# Designing a minibinder against a RimI-like acetylase from Ruminiclostridium

This site asks a binder to cover a broad patch of aromatic and aliphatic side chains, many on β-strands, while accommodating charges of both signs around its rim. The target is a ribosomal protein S18 acetylase RimI-like enzyme from Ruminiclostridium, and the binder is an 81-residue miniprotein. Every structure and binding outcome here comes from computation rather than experiment.

Target sequence: MLDINIEDDTLYIKSINKNSIGNIYSIYRNTYDFSFATGIFDLINYDQFSHQLSKFITRQEAFFLDICFKASGEAIGFVKGSIIQDEKIGWINSLAINKLYQRNGYGQKVMELLEKYLEQHFNITRNYLSVHKNNSAGIKFWSTCGYEECFNLSDICPDKSNQLIRFMYKDCSLI

Starting binder: MDDFDDDDDDDSDNFSFFFSTWDFDRFLKKNYKKIEKIAENDEVLDSILKKSGFSKSERKSRKKHIRIFVKIFRNYVEDFE

The two are predicted to dock like this:
Amino acid sequence: MLDINIEDDTLYIKSINKNSIGNIYSIYRNTYDFSFATGIFDLINYDQFSHQLSKFITRQEAFFLDICFKASGEAIGFVKGSIIQDEKIGWINSLAINKLYQRNGYGQKVMELLEKYLEQHFNITRNYLSVHKNNSAGIKFWSTCGYEECFNLSDICPDKSNQLIRFMYKDCSLI
Amino acid sequence: MDDFDDDDDDDSDNFSFFFSTWDFDRFLKKNYKKIEKIAENDEVLDSILKKSGFSKSERKSRKKHIRIFVKIFRNYVEDFE
């Protein structure tokens, strides 16, 4: 897993550690608030969560970042993904912001900081993500961040029952 | 008035600033090898997109994104095994 540390005036965004695990697990368990972010629609126990986490953190070009307030140290969410550095491509797997802190622009701020960091440190010039078609506010959020739809897998797979996921991308080559 | 439509505003859908990978992981597990095989053959992929009604320029753009998609998810499919 990549070791990443990003900060601005308000936030730390840094690779998870043992102190992060409890908060992230609480988000993964909270299917009412976070199922569209985590992809977990049924309750997950700690062993299932720990297994998924173990597989993810062994990936060489993966990142899993805790999002905290700088002043208080309070964890407000996480962002995770991966890169294919040779292709200059990033993948945003999940972004979750605690309900108490939504509608304050923190999600957009996190993405601006992360995109800039990935470009500057890993030469990542394009990021991709998927979003559930029923997650209308997620689609709106990603569009606000400058992402646009690039294709639907139903365009190449005739099984219409699986048309739940939309792919979006953003060119992020900035200096 | 303008305050109603802030960035990331979600009045009813709960936490819409996020995306879900759950149905995507299930879809990948089921379909990735088929998608990979289609993406390896430009003529097959182009024919499928043409039948879906895409113009030549639209097909060129979509083929590029689909090939990148295959590269992104090769490792995820290995993790499901």

The binder has a long N-terminal loop, acidic at first and then rich in phenylalanine, followed by three helices. Helix 3 lies across target Ile89, Trp91, Tyr128 and Phe151, while helix 2 meets target Asp155 and Ile156. Each trial modifies the working design, meaning the best design so far, and its substitutions are carried forward only where stated.

Trial 1. I66T and I68L alter two helix 3 isoleucines, the first touching target Phe151 and Ile156, the second Ile89 and Tyr128. Versus the working design, the pair is predicted to bind worse. In a shifted pose, binder Leu68 keeps its partners and adds target Glu87, but Thr66 loses target Phe151. A smaller, polar side chain may suit that hydrophobic spot poorly, though its effect is not isolated.

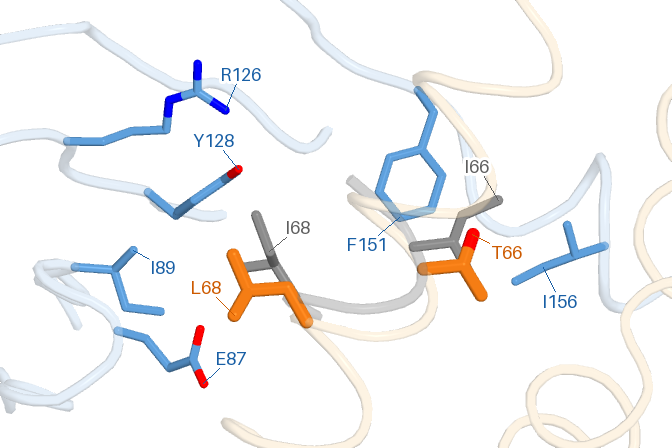
I66T and I68L, with old side chains gray, new ones orange, and target residues including Ile89, Tyr128, Phe151 and Ile156 blue. Only one of the repeated predictions is pictured each time, with dashes for its possible hydrogen bonds; the discussion ignores those that don't recur across predictions.

Trial 2. F15L, F17S, K71F and F73E span the loop and helix 3. Binder Phe15 only grazes the target, Phe17 meets target Gln102 and Phe141, Lys71 pairs with target Glu87, and Phe73 rests on target Trp91. The computed interface is likely far worse than that of the working design. No reliable pose emerges, so new contacts are unknown. Removing aromatic contacts and a salt bridge while placing an acid on the hydrophobic face could all contribute.

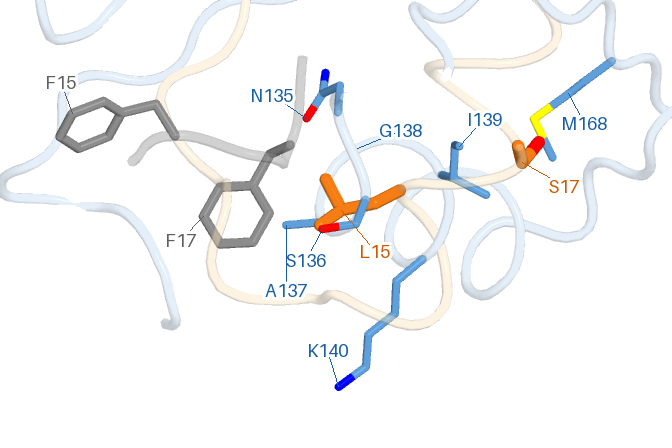
F17S and F15L, overlaid on the earlier pose near target Asn135, Ala137 and Lys140.

Trial 3. D13Y changes a loop residue with no stable partner, and H65E replaces a helix 3 histidine that hydrogen-bonds to target Tyr128 and touches Cys150, Phe151 and Tyr169. The combination is predicted to be roughly neutral for binding. Binder Glu65 retains the hydrogen bond and forms a salt bridge with target Arg126, which may offset losing the other partners.

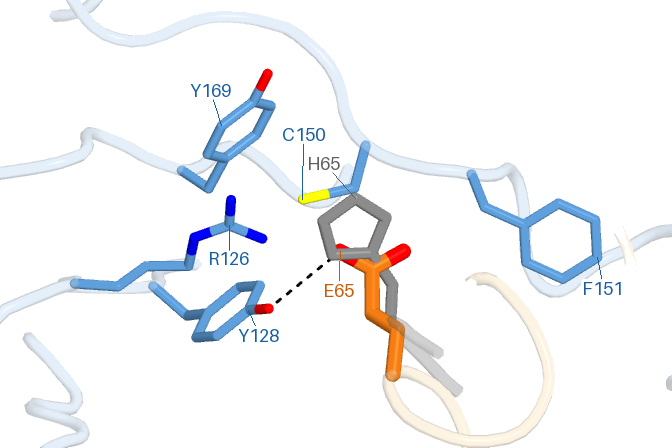
H65E among target Arg126, Tyr128, Cys150, Phe151 and Tyr169.

Trial 4. F54L, I68W, I72M and Y76V come together. Binder Phe54, in a loop, touches target Asp155, Ile68 and Ile72 cover the strands around target Ile89 and Tyr128, and Tyr76 meets target Arg59, Trp91 and Asn93. This variant is predicted to underperform the working design. Binder Trp68 reaches target Arg126, but Leu54 disengages, Met72 loses target Tyr128, and Val76 only brushes target Arg59. The smaller residues at 54 and 76 plausibly leave too much surface uncovered.

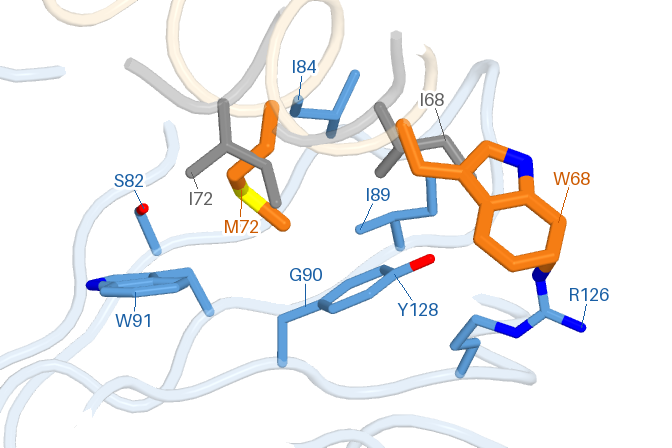
I72M and I68W beside target Ile84, Ile89, Trp91, Arg126 and Tyr128.

Trial 5. F15M, K71R, I72L and Y76I alter a faint loop contact, the salt bridge to target Glu87, and two helix 3 residues resting on target Trp91. Modelled binding is worse than for the working design. Binder Arg71 now pairs with target Asp86 too, but Leu72 loses target Ile89 and Tyr128, and Ile76 loses target Arg59 and the Asn93 hydrogen bond. The extra charge pair apparently cannot make up for thinner coverage of the strands.

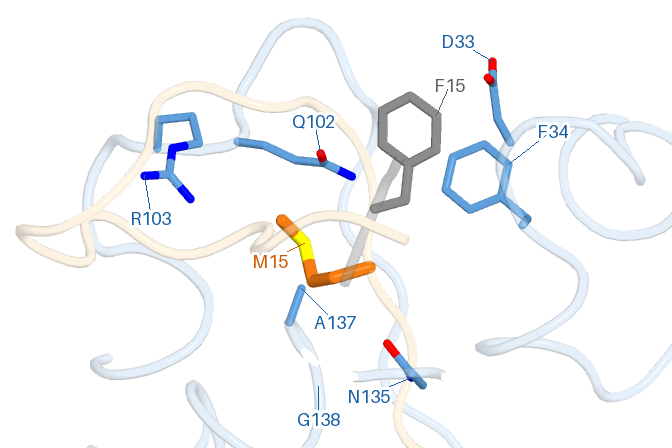
F15M near target Asp33, Gln102 and Arg103.

Trial 6. D5H changes a free loop position, while F27D removes a helix 1 ring lying against target Leu153 and Asn162. The computed interface is likely about equal to the working design's. Binder Asp27 meets target Ser161, and the shifted pose loses the salt bridge between binder Arg62 and target Asp155. A new hydrogen bond from binder Asn31 to target Asn162 may partly compensate.

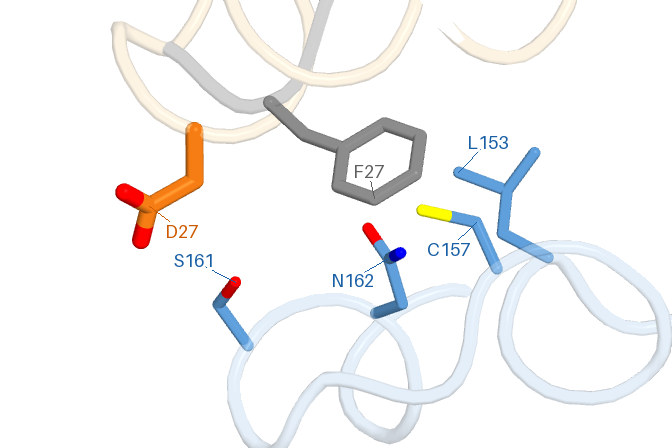
F27D with target Leu153, Cys157, Ser161 and Asn162.

Trial 7. N14T alters a loop residue that grazes target Lys99, and L49I a helix 2 leucine against target Asp155 and Ile156. Together they are unfavorable for predicted binding. Binder Thr14 gains target Ile97 and Gln102, but Ile49 holds no lasting contact. Isoleucine branches closer to the backbone than leucine, so it may lack the shape needed here despite similar hydrophobicity.

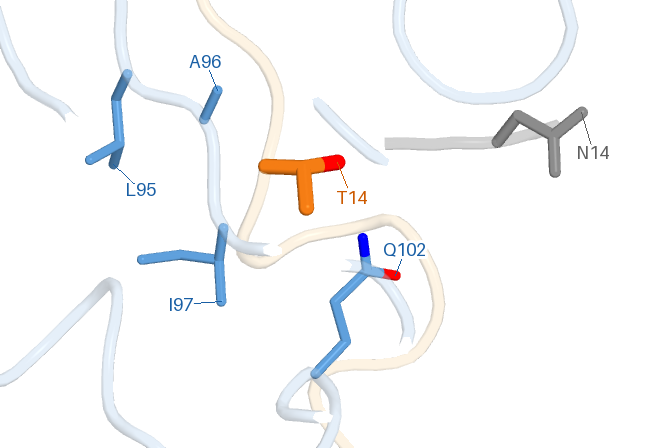
N14T near target Ile97 and Gln102, with the old binder overlaid on the new pose.

Trial 8. D23I removes a helix 1 hydrogen bond to target His132, and D79W enlarges a helix 3 residue that skims target Lys55 and Arg59. This binder is expected to roughly match the working design. Its Ile23 leaves the interface, while its Trp79 lies against target Phe56 and Arg59. New aromatic contact at one site may balance the polar contact lost at the other.

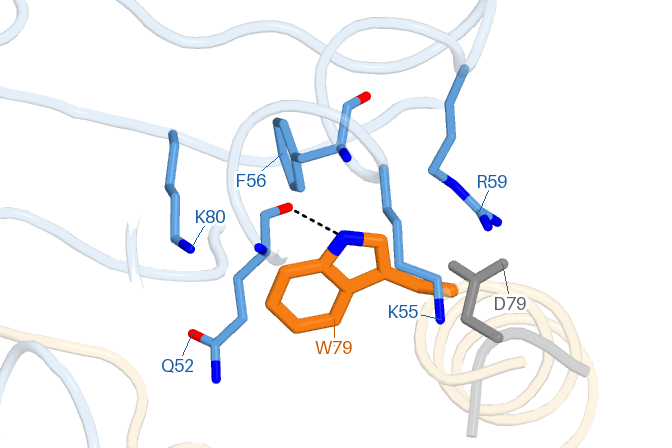
D79W beside target Lys55, Phe56 and Arg59.

Trial 9. F15D, S16R, D23H and I68L replace the loosely engaged binder Phe15 and the residues touching target Ala137, His132 and Ile89, respectively. Against the working design, the set is predicted to bind worse. Binder Leu68 preserves its contacts and Asp15 takes over target Ala137, but Arg16 approaches target Lys99 and His23 loses the hydrogen bond to target His132. Repulsion between positive charges is a plausible cost, since trial 8 tolerates losing that bond.

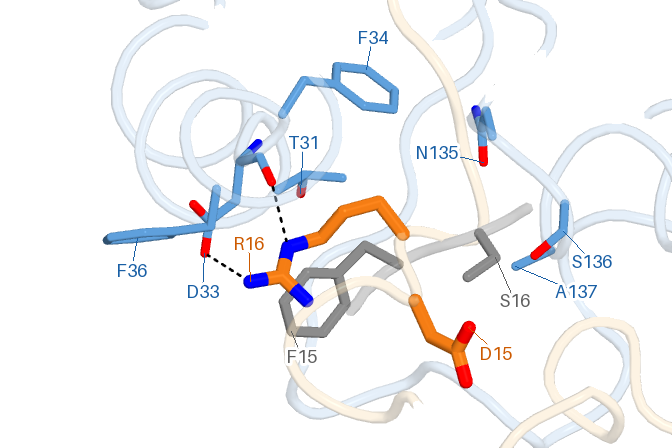
S16R and F15D near target Asp33, Phe36 and Ala137.

Trial 10. L28I changes a helix 1 residue outside the interface, and F69V shrinks a helix 3 residue touching target Phe151, Leu153 and Phe167. The computed interface is likely better than the working design's, and both substitutions are carried forward. Binder Val69 exchanges target Leu153 for Tyr128, while binder Arg62, Phe73 and Asp79 gain contact with target Phe151, Phe167 and Arg59, respectively. Less bulk may let helix 3 settle more snugly, although L28I could contribute indirectly.

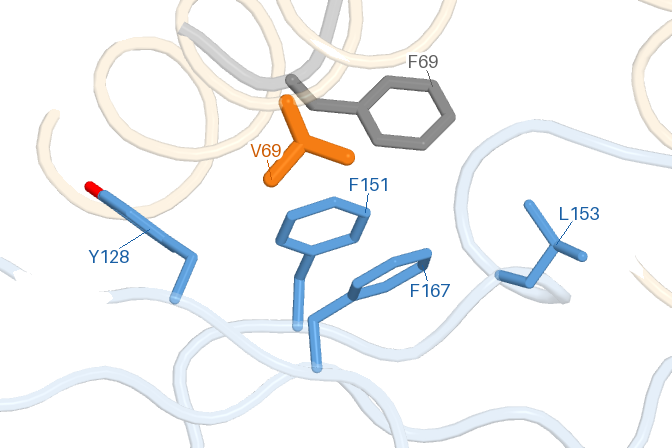
F69V among target Tyr128, Phe151, Leu153 and Phe167.

Trial 11. F17I, I35L, Y76W and D79G modify this new pose. Here binder Phe17 meets target Phe141 and Trp142, Ile35 touches target Cys157, Tyr76 only skims target Arg59 and Asn93, and Asp79 pairs with that arginine. The set is favorable for predicted binding, and all four join the working design. Binder Trp76 contacts target Phe56, Arg59, Gly81, Ser82, Trp91 and Asn93, with a backbone hydrogen bond to the arginine. Binder Leu35 moves to target Ile156, while Ile17 and Gly79 make only faint contact. The broad indole probably fills a hollow that tyrosine leaves open, but no variant tests it alone.

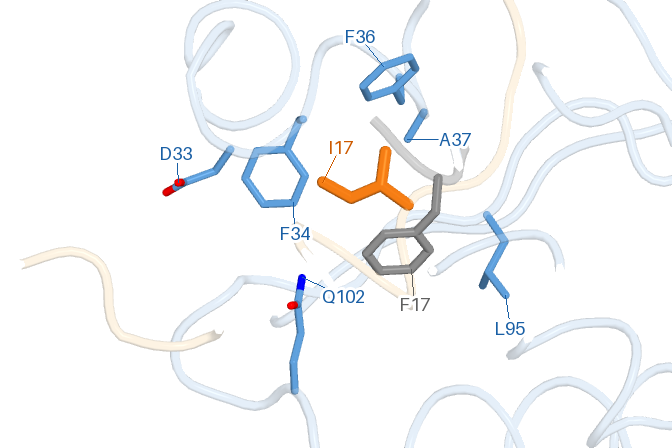
F17I near target Phe36, Leu95 and Gln102, with the old binder overlaid on the new pose.

Trial 12. W22R replaces a helix 1 tryptophan now touching target Gln52, and L45Y a helix 2 leucine that grazes target Ile156. The variant is predicted to fall far short of the working design. The pose moves, with binder Arg22 disengaged and Tyr45 against target Ile156. Lost tryptophan contact or awkward tyrosine bulk may matter, but the contacts do not explain so large a drop.

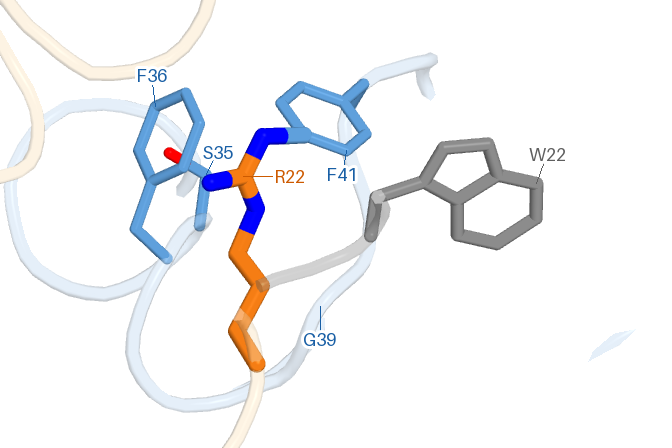
W22R near target Phe36, Gly39 and Phe41, with the old binder overlaid on the new pose.

Trial 13. D9E, F15L and I17V alter loop residues near target Gln102 and Arg103, while H65V replaces the histidine bonded to target Tyr128. Predicted binding is far worse than the working design's. The loop contacts thin out, and binder Val65 keeps target Cys150 and Phe151 but loses Tyr128 and Tyr169. Because the tolerated glutamate of trial 3 preserves the hydrogen bond, its loss is a reasonable suspect.

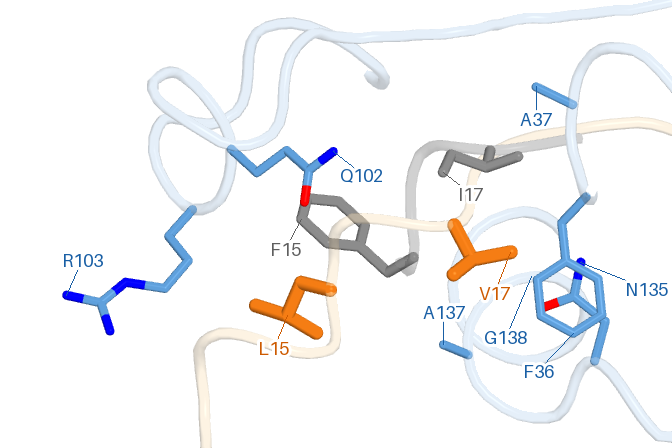
I17V and F15L near target Phe36, Gln102 and Arg103.

Trial 14. S16A removes a loop hydroxyl beside target Gln102, and W22R again replaces the tryptophan on target Gln52. The computed interface is likely on a par with the working design's. Binder Arg22 touches target Gly39, Ala16 makes only light contact, and binder Phe18 and Phe19 gain partners. Arginine can thus be tolerated at 22, suggesting that trial 12 suffers from L45Y or from the combination.

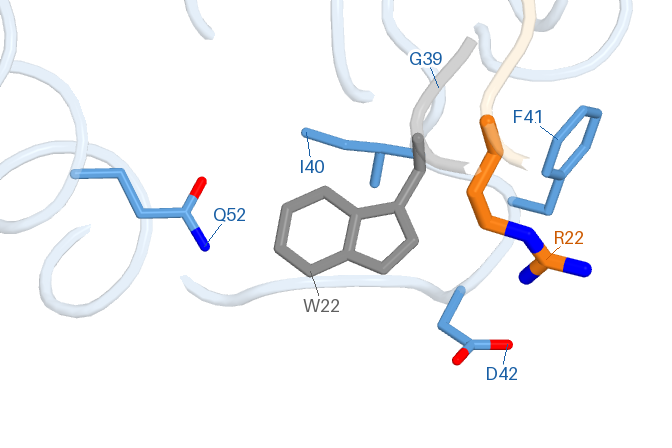
W22R beside target Gly39, Phe41 and Gln52.

Trial 15. N14H, S20W, F54W and K71R change a weakly engaged loop residue and the partners of target Asn93, Asp155 and Glu87, respectively. The set is about neutral for modelled binding. Binder Trp54 adds a hydrogen bond to target Asp155 and Arg71 keeps the salt bridge, but binder His14 and Trp20 engage little or not at all. Gains and losses may cancel.

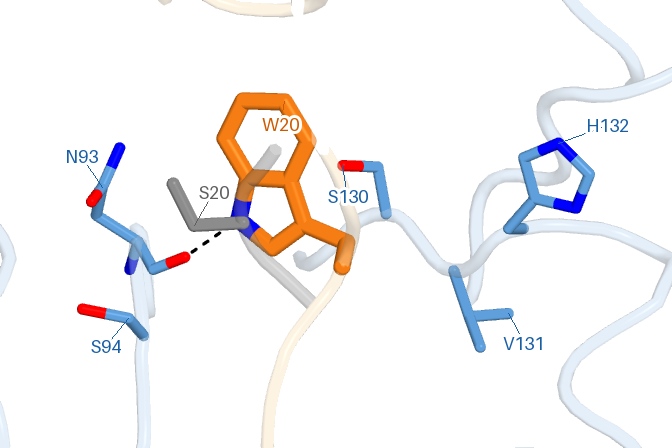
S20W near target Asn93, Ser130 and His132, with the old binder overlaid on the new pose.

Trial 16. F18Y changes a loop ring on target Leu95, while K71I, I72L and N75S alter helix 3 where it meets target Glu87, the patch around Trp91, and Ile84. This binder is expected to underperform the working design. Its Tyr18 relocates toward target Phe36, its Leu72 keeps the patch, and its Ile71 cannot form a salt bridge. That missing charge pair may be costly, as may binder Trp76 slipping from target Gly81 and Ser82.

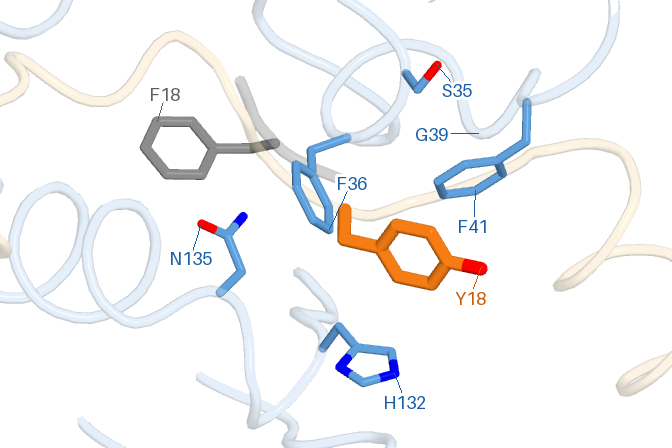
F18Y near target Phe36, Phe41 and His132, with the old binder overlaid on the new pose.

Trial 17. S12D and S16A change loop serines on target Ala137 and Gln102, F24W enlarges a helix 1 ring on target Ser130, Ile165 and Phe167, and I66L reshapes the contact with target Phe151 and Ile156. Predicted binding is far worse than for the working design. Binder Trp24 and Leu66 keep their partners, the former adding a hydrogen bond to target Ser130, while Asp12 leaves target Ala137. Binder Leu49 and Arg62 both release target Asp155, which may contribute, although trials 6 and 8 tolerate losing that salt bridge.

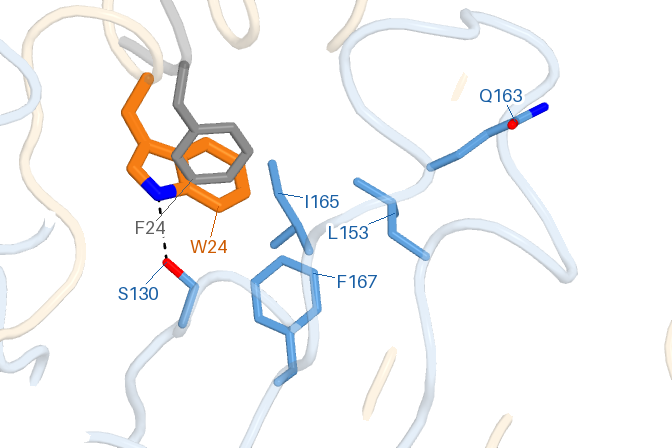
F24W among target Ser130, Ile165 and Phe167.

Trial 18. N14P changes a loop residue that skims target Lys99 and Gln102, and L45Y again replaces the leucine near target Ile156. The computed interface is likely worse than the working design's. Binder Pro14 remains peripheral, and Tyr45 meets target Ile156 in a shifted pose. Both variants carrying this tyrosine lose ground, suggesting that it fits poorly, though neither isolates it.

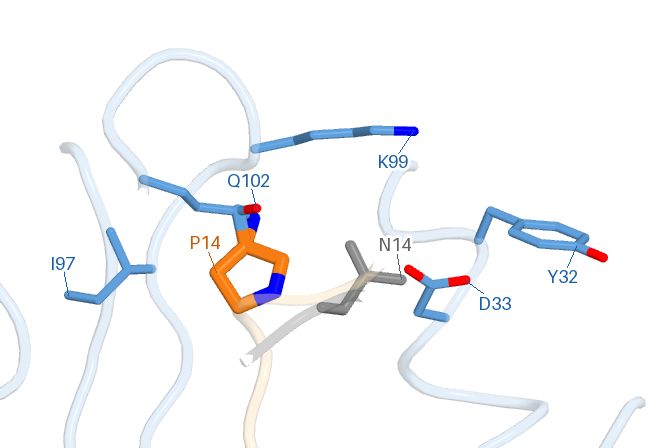
N14P near target Tyr32, Lys99 and Gln102.

The best design overall comes from trial 11 and carries F17I, L28I, I35L, F69V, Y76W and D79G. It is predicted to bind far better than the start, with a confidently modelled interface.

Final binder: MDDFDDDDDDDSDNFSIFFSTWDFDRFIKKNYKKLEKIAENDEVLDSILKKSGFSKSERKSRKKHIRIVVKIFRNWVEGFE

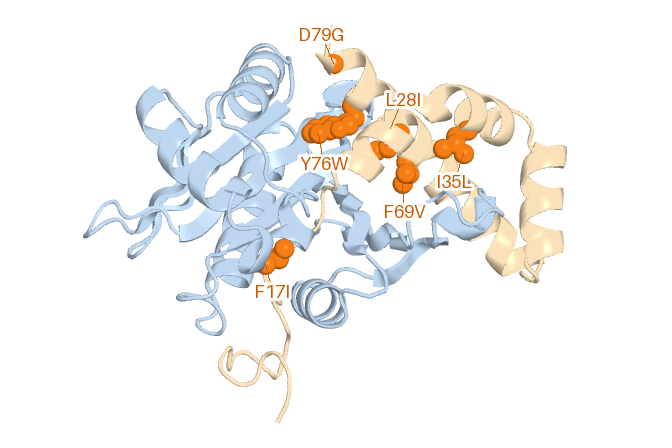
The final complex, with the target pale blue, the binder pale orange and side chains that differ from the start as orange spheres.

The predictions favor a binder whose helix 3 fits closely over the target's hydrophobic strands, although every preference is inferred from grouped substitutions. On the binder, that means a compact valine at 69, isoleucines at 66, 68 and 72, and a large aromatic at 76, with tryptophan reaching target Phe56, Arg59 and Trp91. Position 65 appears to need a hydrogen-bonding side chain for target Tyr128, and position 71 a positive one for target Glu87. Beyond that helix, binder Phe24 covers target Ile165 and Phe167, while Leu35, Leu49, Arg62 and an aromatic at 54 surround target Asp155 and Ile156.

The predictions tolerate some change at binder positions 22, 23, 27 and 79. They disfavor variants with tyrosine at 45, isoleucine at 49, valine at 65, an aliphatic residue at 76, an acid at 73, or a positive charge close to target Lys99. Added bulk is no general remedy, and appears useful chiefly where the target has room to receive it.